# Mutating a nanobody against a DUF2007 protein

The target is a DUF2007 domain-containing protein from a candidate division WOR-3 bacterium, possibly just one domain of it.

Target sequence: MALKVLYKPKSEIEAITIQSFLESIGIKAFIRSYDLPYFDGIAKMMKAHWGEILVAEEDFEKANEFLKEFLSEKND

Starting nanobody (VHH): QVQLQESGGGLVQPGGSLRLSCAASGLTSSTVTVGWFRQAPGKEREFVAMILRRSGGTDYADSVKGRFTISRDNGKNTVYLQMDSLKPEDTAVYYCAAIRLLRDPYGNLLFKISWGQGTQVTVSS

Here is the predicted structure of the unmutated complex.
Amino acid sequence: MALKVLYKPKSEIEAITIQSFLESIGIKAFIRSYDLPYFDGIAKMMKAHWGEILVAEEDFEKANEFLKEFLSEKND
Amino acid sequence: QVQLQESGGGLVQPGGSLRLSCAASGLTSSTVTVGWFRQAPGKEREFVAMILRRSGGTDYADSVKGRFTISRDNGKNTVYLQMDSLKPEDTAVYYCAAIRLLRDPYGNLLFKISWGQGTQVTVSS
Repeated sequence: MALKVLYKPKSEIEAITIQSFLESIGIKAFIRSYDLPYFDGIAKMMKAHWGEILVAEEDFEKANEFLKEFLSEKND
Repeated sequence: QVQLQESGGGLVQPGGSLRLSCAASGLTSSTVTVGWFRQAPGKEREFVAMILRRSGGTDYADSVKGRFTISRDNGKNTVYLQMDSLKPEDTAVYYCAAIRLLRDPYGNLLFKISWGQGTQVTVSS
């Protein structure tokens, strides 16, 4: 199964939230953190994102379309 | 705050049809992304179909694709699930849900699902 990076969350909470959303609609999502145990705090501060959310290549277009629409919505 | 009311469930013979309705209230906007889920006895709740708030794009579980159709009533926040060619394995309690990704005042992303009470669908001869 080939995985593609769908989204780069800014926090662990954002990563888990998006993963939960995708899985609720039948899309398996995987989380990969940039937080490596041997990197110092300065290296972590220079990163723009916390990590990556990945989906299978066959799910990418659908997942990307749905996530993009949900993240662009300004609702309650 | 979002409240959902399902209707249209019942008993039907194999090969028959039913139309479920989901009426949403308590929204700050006139529409919301709605999903249909179902739970058969002894099984976990599973995704059935979804219709997106803005684009109206739809998605279906493989087990129902080609047999079920989700649609939305323009001008009302009511979503329908047309179920055709029903099979005994479609027997379940069907729930509609309002599905939202929101940001709190601190910019944190929140995933929220608001569930309806469910409506029973039974497919039996």

The site spans two helical stretches of the target, one carrying Phe21 and Ile25, the other Phe66, Glu69 and Phe70, plus adjoining loops. All structures and binding outcomes here are computed predictions, with no measured affinities behind them.

Numbering is sequential along each chain rather than following an antibody scheme. Mutations are always in the binder, and the residues they touch are the target's. Each mutant is built from, and compared with, the best design so far: the incumbent.

## Ile113Arg

Ile113, in CDR3, has no steady contact with the target. With arginine there, predicted binding is improved, and the mutant becomes the incumbent.

Arg113 only grazes Ser24, while binder Met50 picks up Phe70. A polar side chain may suit the space beside a serine, though so light a contact explains little.

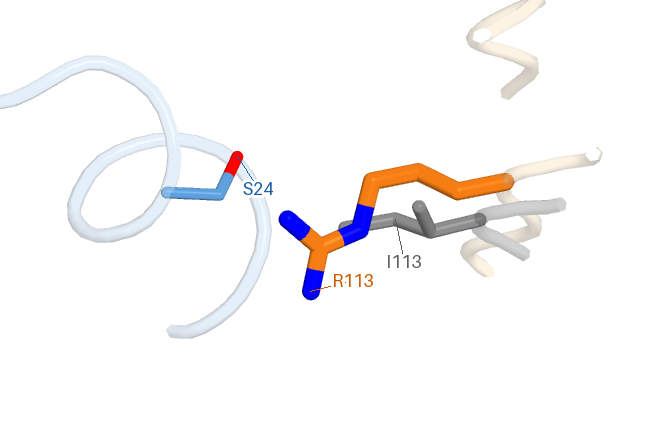
Ile113Arg beside target Ser24, with the old side chain gray, the new one orange and target residues blue. Only one of the repeated predictions is pictured each time, with dashes for its possible hydrogen bonds; a bond that most other predictions lack is treated as absent in the text.

## Asp59Arg

The binder's Asp59, in CDR2, forms a salt bridge with Lys62 and rests against Phe66. Reversing its charge brings a predicted gain, and the mutation is kept.

Arg59 hydrogen-bonds to the backbone of Ile25 and Gly26 and lies against Ile27 and Phe66. Its long side chain offers hydrogen-bond donors to backbone carbonyls, which probably outweighs the lost salt bridge.

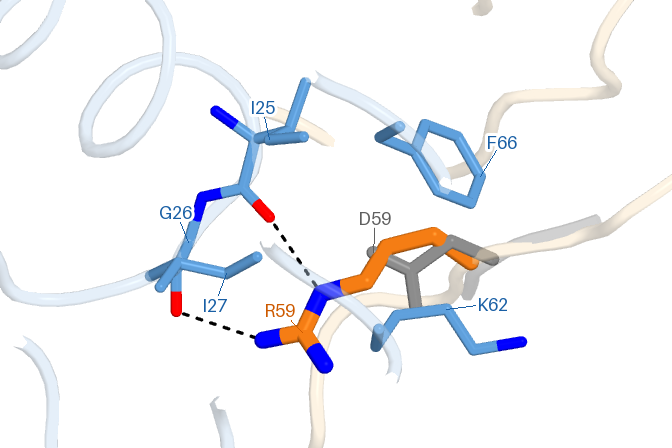
Asp59Arg with target Ile25, Gly26, Ile27, Lys62 and Phe66.

## Leu101Pro

Leu101, in CDR3, touches both Phe21 and Phe70. Proline leaves predicted binding essentially unchanged, so the incumbent stays.

Pro101 keeps Phe70 and trades Phe21 for Glu73. Binder Met50 takes up Phe21, while binder Phe111 loses Ser20 and Ser24. The exchanges seem to cancel.

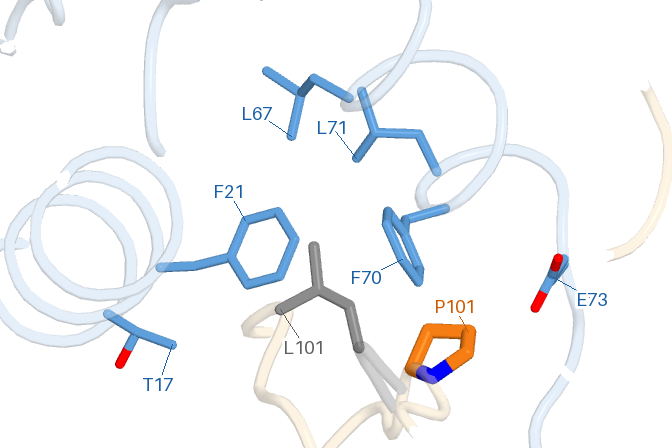
Leu101Pro with target Phe21, Phe70 and Glu73.

## Ile99Thr

Ile99, also in CDR3, sits against the same two phenylalanines. The threonine mutant is far inferior by the score and is set aside.

Thr99 holds only Phe21, and binder Leu101 and Met50 lose Phe21 and Phe70 respectively. In this setting, the smaller, more polar side chain appears to loosen the hydrophobic cluster.

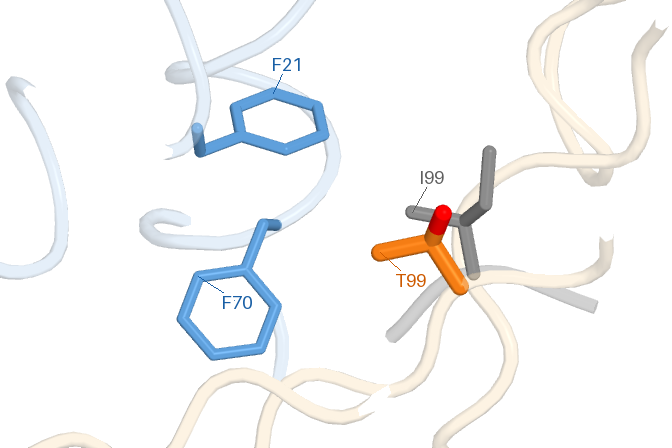
Ile99Thr with target Phe21 and Phe70.

## Leu109Arg

In CDR3, Leu109 lies across Glu14, Thr17, Ile18 and Leu71. Arginine causes a large predicted loss and is rejected.

Arg109 retains Glu14 and Leu71, adding a backbone hydrogen bond to the glutamate, but leaves Thr17 and Ile18. A charged group probably fits this partly greasy patch poorly, even with an acid nearby.

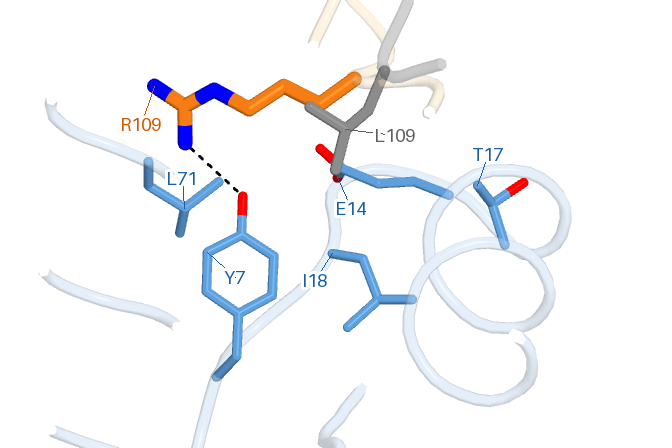
Leu109Arg with target Glu14, Thr17, Ile18 and Leu71.

## Ile99Thr/Leu101Pro/Pro105Ser

Ile99 and Leu101 both contact Phe21 and Phe70, while Pro105, further along CDR3, has no steady partner. Predicted binding is greatly improved, and all three mutations are carried forward.

The pose shifts. Thr99 touches Phe21, Pro101 touches Phe70, and Ser105 still has no steady contact. In CDR1, binder Val32 gains Glu69 and Phe70, and Thr33 moves from Phe70 to Phe66. Neither of the first two mutations helps alone, so the combination may reshape CDR3 and let the nanobody settle differently. No single mutation can take the credit.

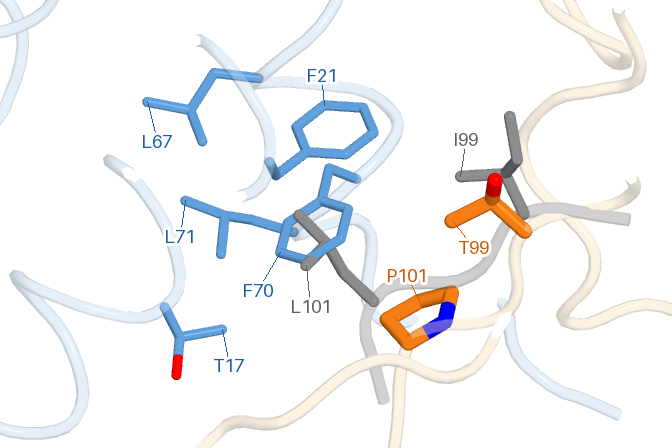
Ile99Thr and Leu101Pro with target Thr17, Phe21 and Phe70.

## Gly57Asn

Gly57, in CDR2, just brushes Glu65 and Phe66. The asparagine mutant is level with the incumbent by the score and is not adopted.

Asn57 hydrogen-bonds to Glu65, and other bonds appear with target Lys74 and Asn75. Such bonds may merely replace ones made to water.

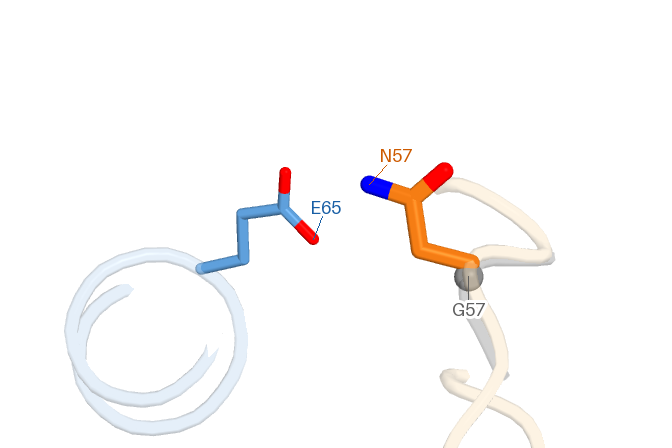
Asn57 replacing glycine (Gly57Asn) beside target Glu65.

## Ser29Arg

Ser29, in CDR1, skims Asn75 and Asp76 at the target's C-terminus. Predicted binding is about the same with arginine, and serine stays.

Arg29 leans on Asp76 without forming a salt bridge. The chain end may be too mobile to offer much grip.

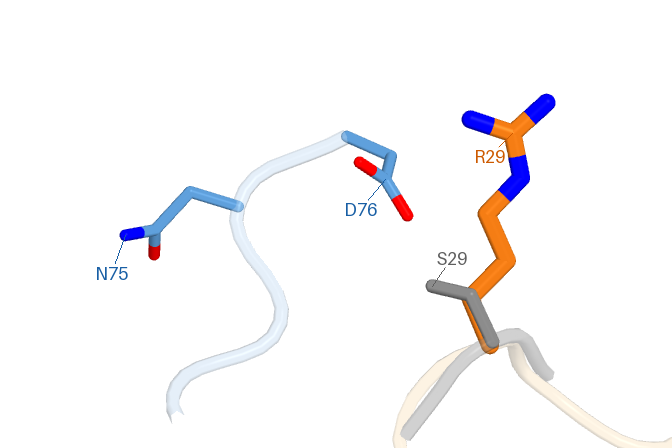
Ser29Arg with target Asn75 and Asp76.

## Thr33Asn

Thr33 rests on Phe66 in the incumbent. Swapping it for asparagine sharply reduces predicted binding, so threonine remains.

Asn33 contacts Phe70 instead. Threonine's branched, methyl-bearing side chain likely suits this aromatic surface better than a polar amide does.

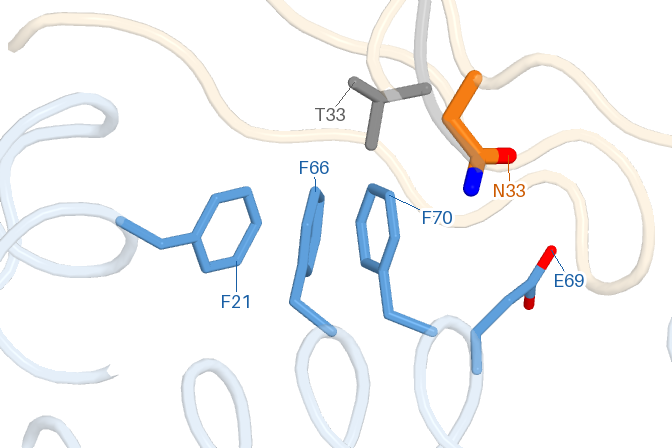
Thr33Asn with target Phe21, Phe66, Glu69 and Phe70.

## Thr33Asn/Arg59Asp/Phe111Leu

Thr33 touches Phe66; Arg59 engages Ile25, Gly26, Ile27 and Phe66; and Phe111, in CDR3, covers Ser20, Phe21 and Phe70. The result is a large predicted loss, and the incumbent holds.

Asn33 hardly reaches the target, binder Asp59 exchanges the backbone bonds for the Lys62 salt bridge, and Leu111 drops Ser20. Earlier comparisons disfavor both Asn33 and Asp59, so leucine's share is unknown.

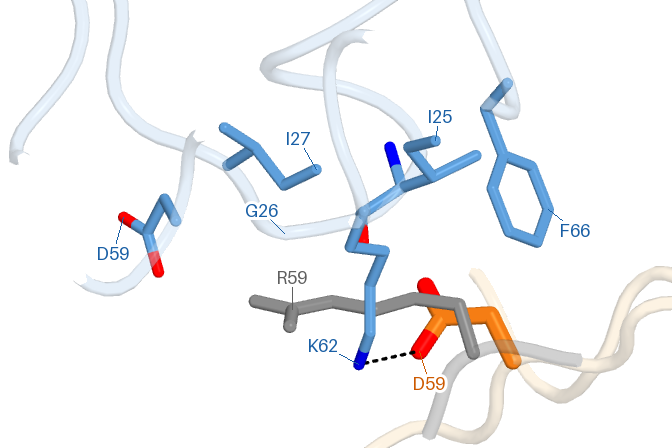
Arg59Asp with target Ile25, Gly26, Ile27, Lys62 and Phe66.

## Ser30Asn/Thr33Val/Phe111Ala

Ser30, in CDR1, contacts Asn75, Thr33 contacts Phe66, and Phe111 spans Ser20, Phe21 and Phe70. This mutant is inferior by the score and is dropped.

Asn30 has no steady partner, Val33 reaches both Phe21 and Phe66, and Ala111 keeps only Phe70. Removing the ring is a plausible cost, but it is not tested alone.

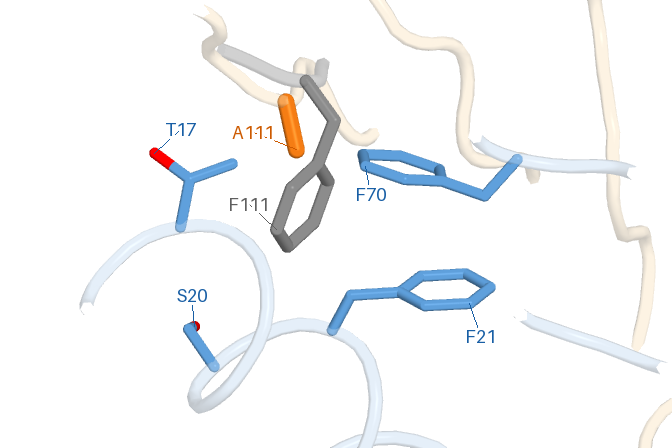
Phe111Ala with target Thr17, Ser20, Phe21 and Phe70.

## Val32Tyr/Met50Trp/Phe111Met

Val32 sits against Glu69 and Phe70, Met50 in CDR2 against Ile25 and Phe66, and Phe111 against Ser20, Phe21 and Phe70. Predicted binding is much reduced, and none of these mutations is kept.

Tyr32 loses steady contact, Trp50 retains both partners, and Met111 swaps Ser20 for Thr17. Binder Thr33 also leaves Phe66. Two bulkier residues may crowd the interface, though the effects cannot be separated.

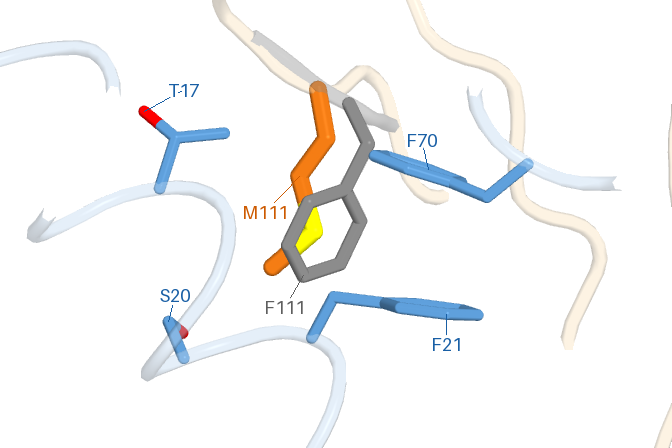
Phe111Met with target Thr17, Ser20, Phe21 and Phe70.

## Met50Ser

Here only Met50, which contacts Ile25 and Phe66, changes. Serine gives no clear predicted gain or loss, and the incumbent keeps methionine.

Ser50 scarcely touches either residue. Methionine's packing thus seems dispensable, perhaps because other binder residues cover the same surface.

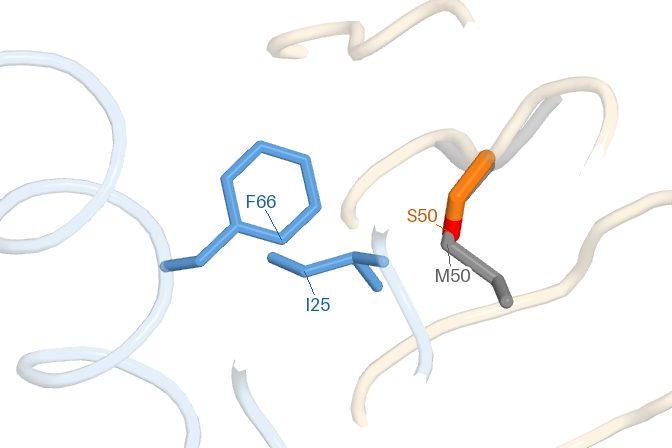
Met50Ser with target Ile25 and Phe66.

## Thr33Phe/Arg53His/Pro101Ile

Thr33 lies on Phe66, Arg53 in CDR2 grazes Glu69, and Pro101 lies on Phe70. By the score, the mutant is far inferior, and it is discarded.

Its position on the target is too uncertain to read contacts from. Crowding at position 33 or an altered CDR3 shape are only guesses.

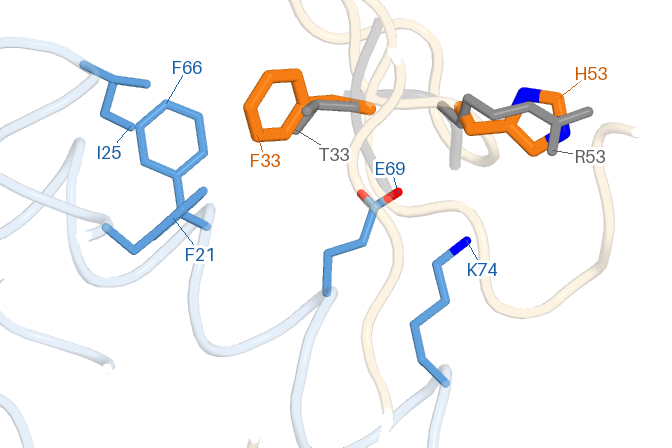
Thr33Phe and Arg53His with target Phe21, Phe66 and Glu69.

## Arg113Phe

In the incumbent, Arg113 hydrogen-bonds to Ser24. Phenylalanine brings a heavy predicted loss, so arginine stays.

No reliable binding arrangement emerges. Since arginine also beats isoleucine here, the position seems to prefer a polar side chain, although one lost hydrogen bond may not explain so large a drop.

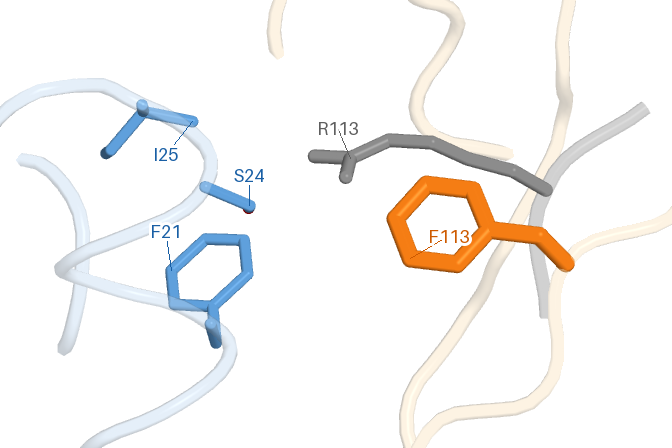
Arg113Phe with target Phe21, Ser24 and Ile25.

## Leu52His/Leu110Gly/Phe111Thr

Leu52, in CDR2, contacts Glu65, Phe66 and Glu69. In CDR3, Leu110 brushes Thr17 and Phe70, and Phe111 covers Ser20, Phe21 and Phe70. Predicted binding is greatly reduced, and the incumbent stands.

The mutant cannot be placed on the target with confidence. Stripping three hydrophobic side chains at once probably removes too much packing, but the blame cannot be divided.

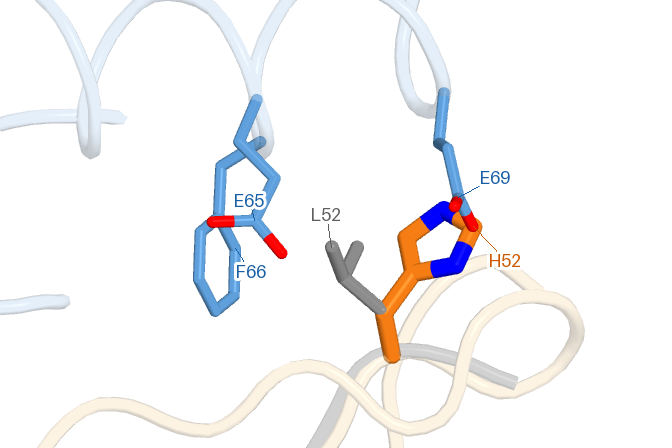
Leu52His overlaid on the incumbent's pose, with target Glu65, Phe66 and Glu69.

## Leu52Phe

This time Leu52, against Glu65, Phe66 and Glu69, changes alone. Phenylalanine is far inferior by the score and is not retained.

Phe52 keeps Phe66 and Glu69 but loses Glu65, and binder Thr58 loses its backbone hydrogen bond to Lys62. The rigid ring may keep CDR2 from seating along the helix.

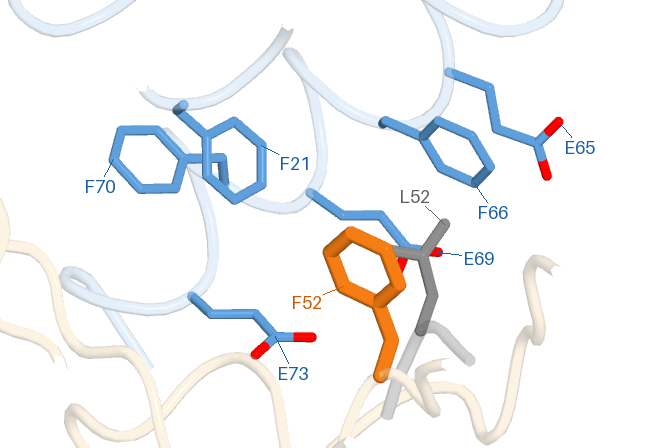
Leu52Phe with target Glu65, Phe66, Glu69 and Phe70.

## Ser30Arg

Ser30 touches Asn75. With arginine, predicted binding is effectively unchanged, and the incumbent remains.

Arg30 rests on Asp76 instead. As at position 29, reaching the target's tail seems to add little.

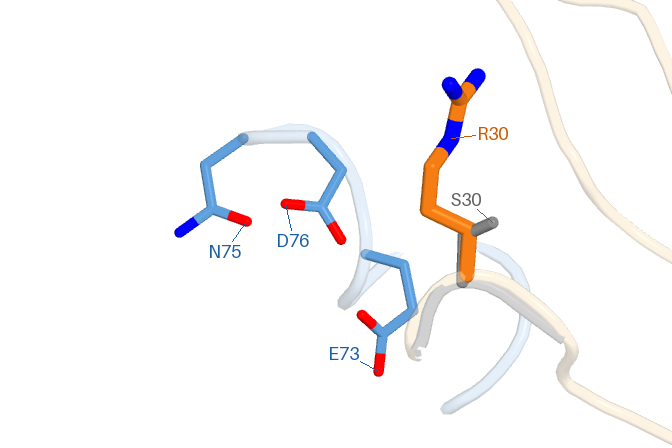
Ser30Arg with target Glu73, Asn75 and Asp76.

## The best design: Asp59Arg/Ile99Thr/Leu101Pro/Pro105Ser/Ile113Arg

With these five mutations, the nanobody is far superior to the start by the score, and its interface is predicted with confidence.

Final sequence: QVQLQESGGGLVQPGGSLRLSCAASGLTSSTVTVGWFRQAPGKEREFVAMILRRSGGTRYADSVKGRFTISRDNGKNTVYLQMDSLKPEDTAVYYCAATRPLRDSYGNLLFKRSWGQGTQVTVSS

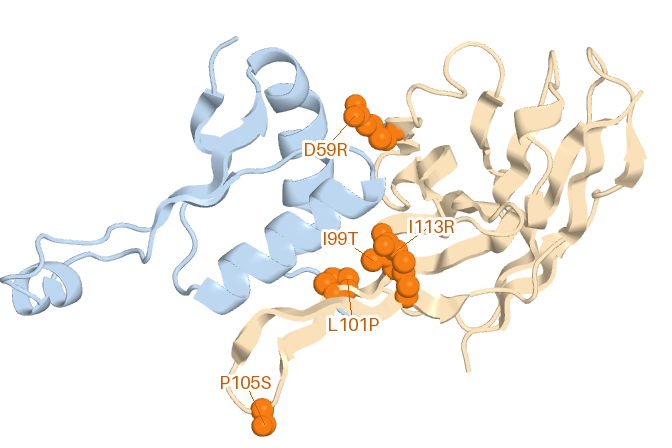
The final complex, with the target pale blue, the binder pale orange and side chains that differ from the start as orange spheres.

## What this target wants

The predictions favor close-fitting cover for the target's Phe21, Phe66 and Phe70. On the binder, Val32, Thr33, Leu52, Thr99, Pro101, Leu109 and Phe111 provide it. Single mutations support a small branched residue at 33 and leucine at 52 and 109. The ring at 111 looks worth keeping, though it is only changed in combination. Thr99 is favored together with Pro101 and Ser105, but not alone.

Around this core, the predictions favor arginine at binder position 59, bonding to the target's Ile25 and Gly26 backbone, and at 113, bonding to target Ser24. Binder Arg54 and Ser55 hydrogen-bond to target Glu69, but their importance is untested.

Avoid an amide at binder position 33, aromatic rings at 52 or 113, aspartate at 59 and arginine at 109. Position 50 tolerates a smaller residue, and added contacts from 29, 30 and 57 bring no predicted gain.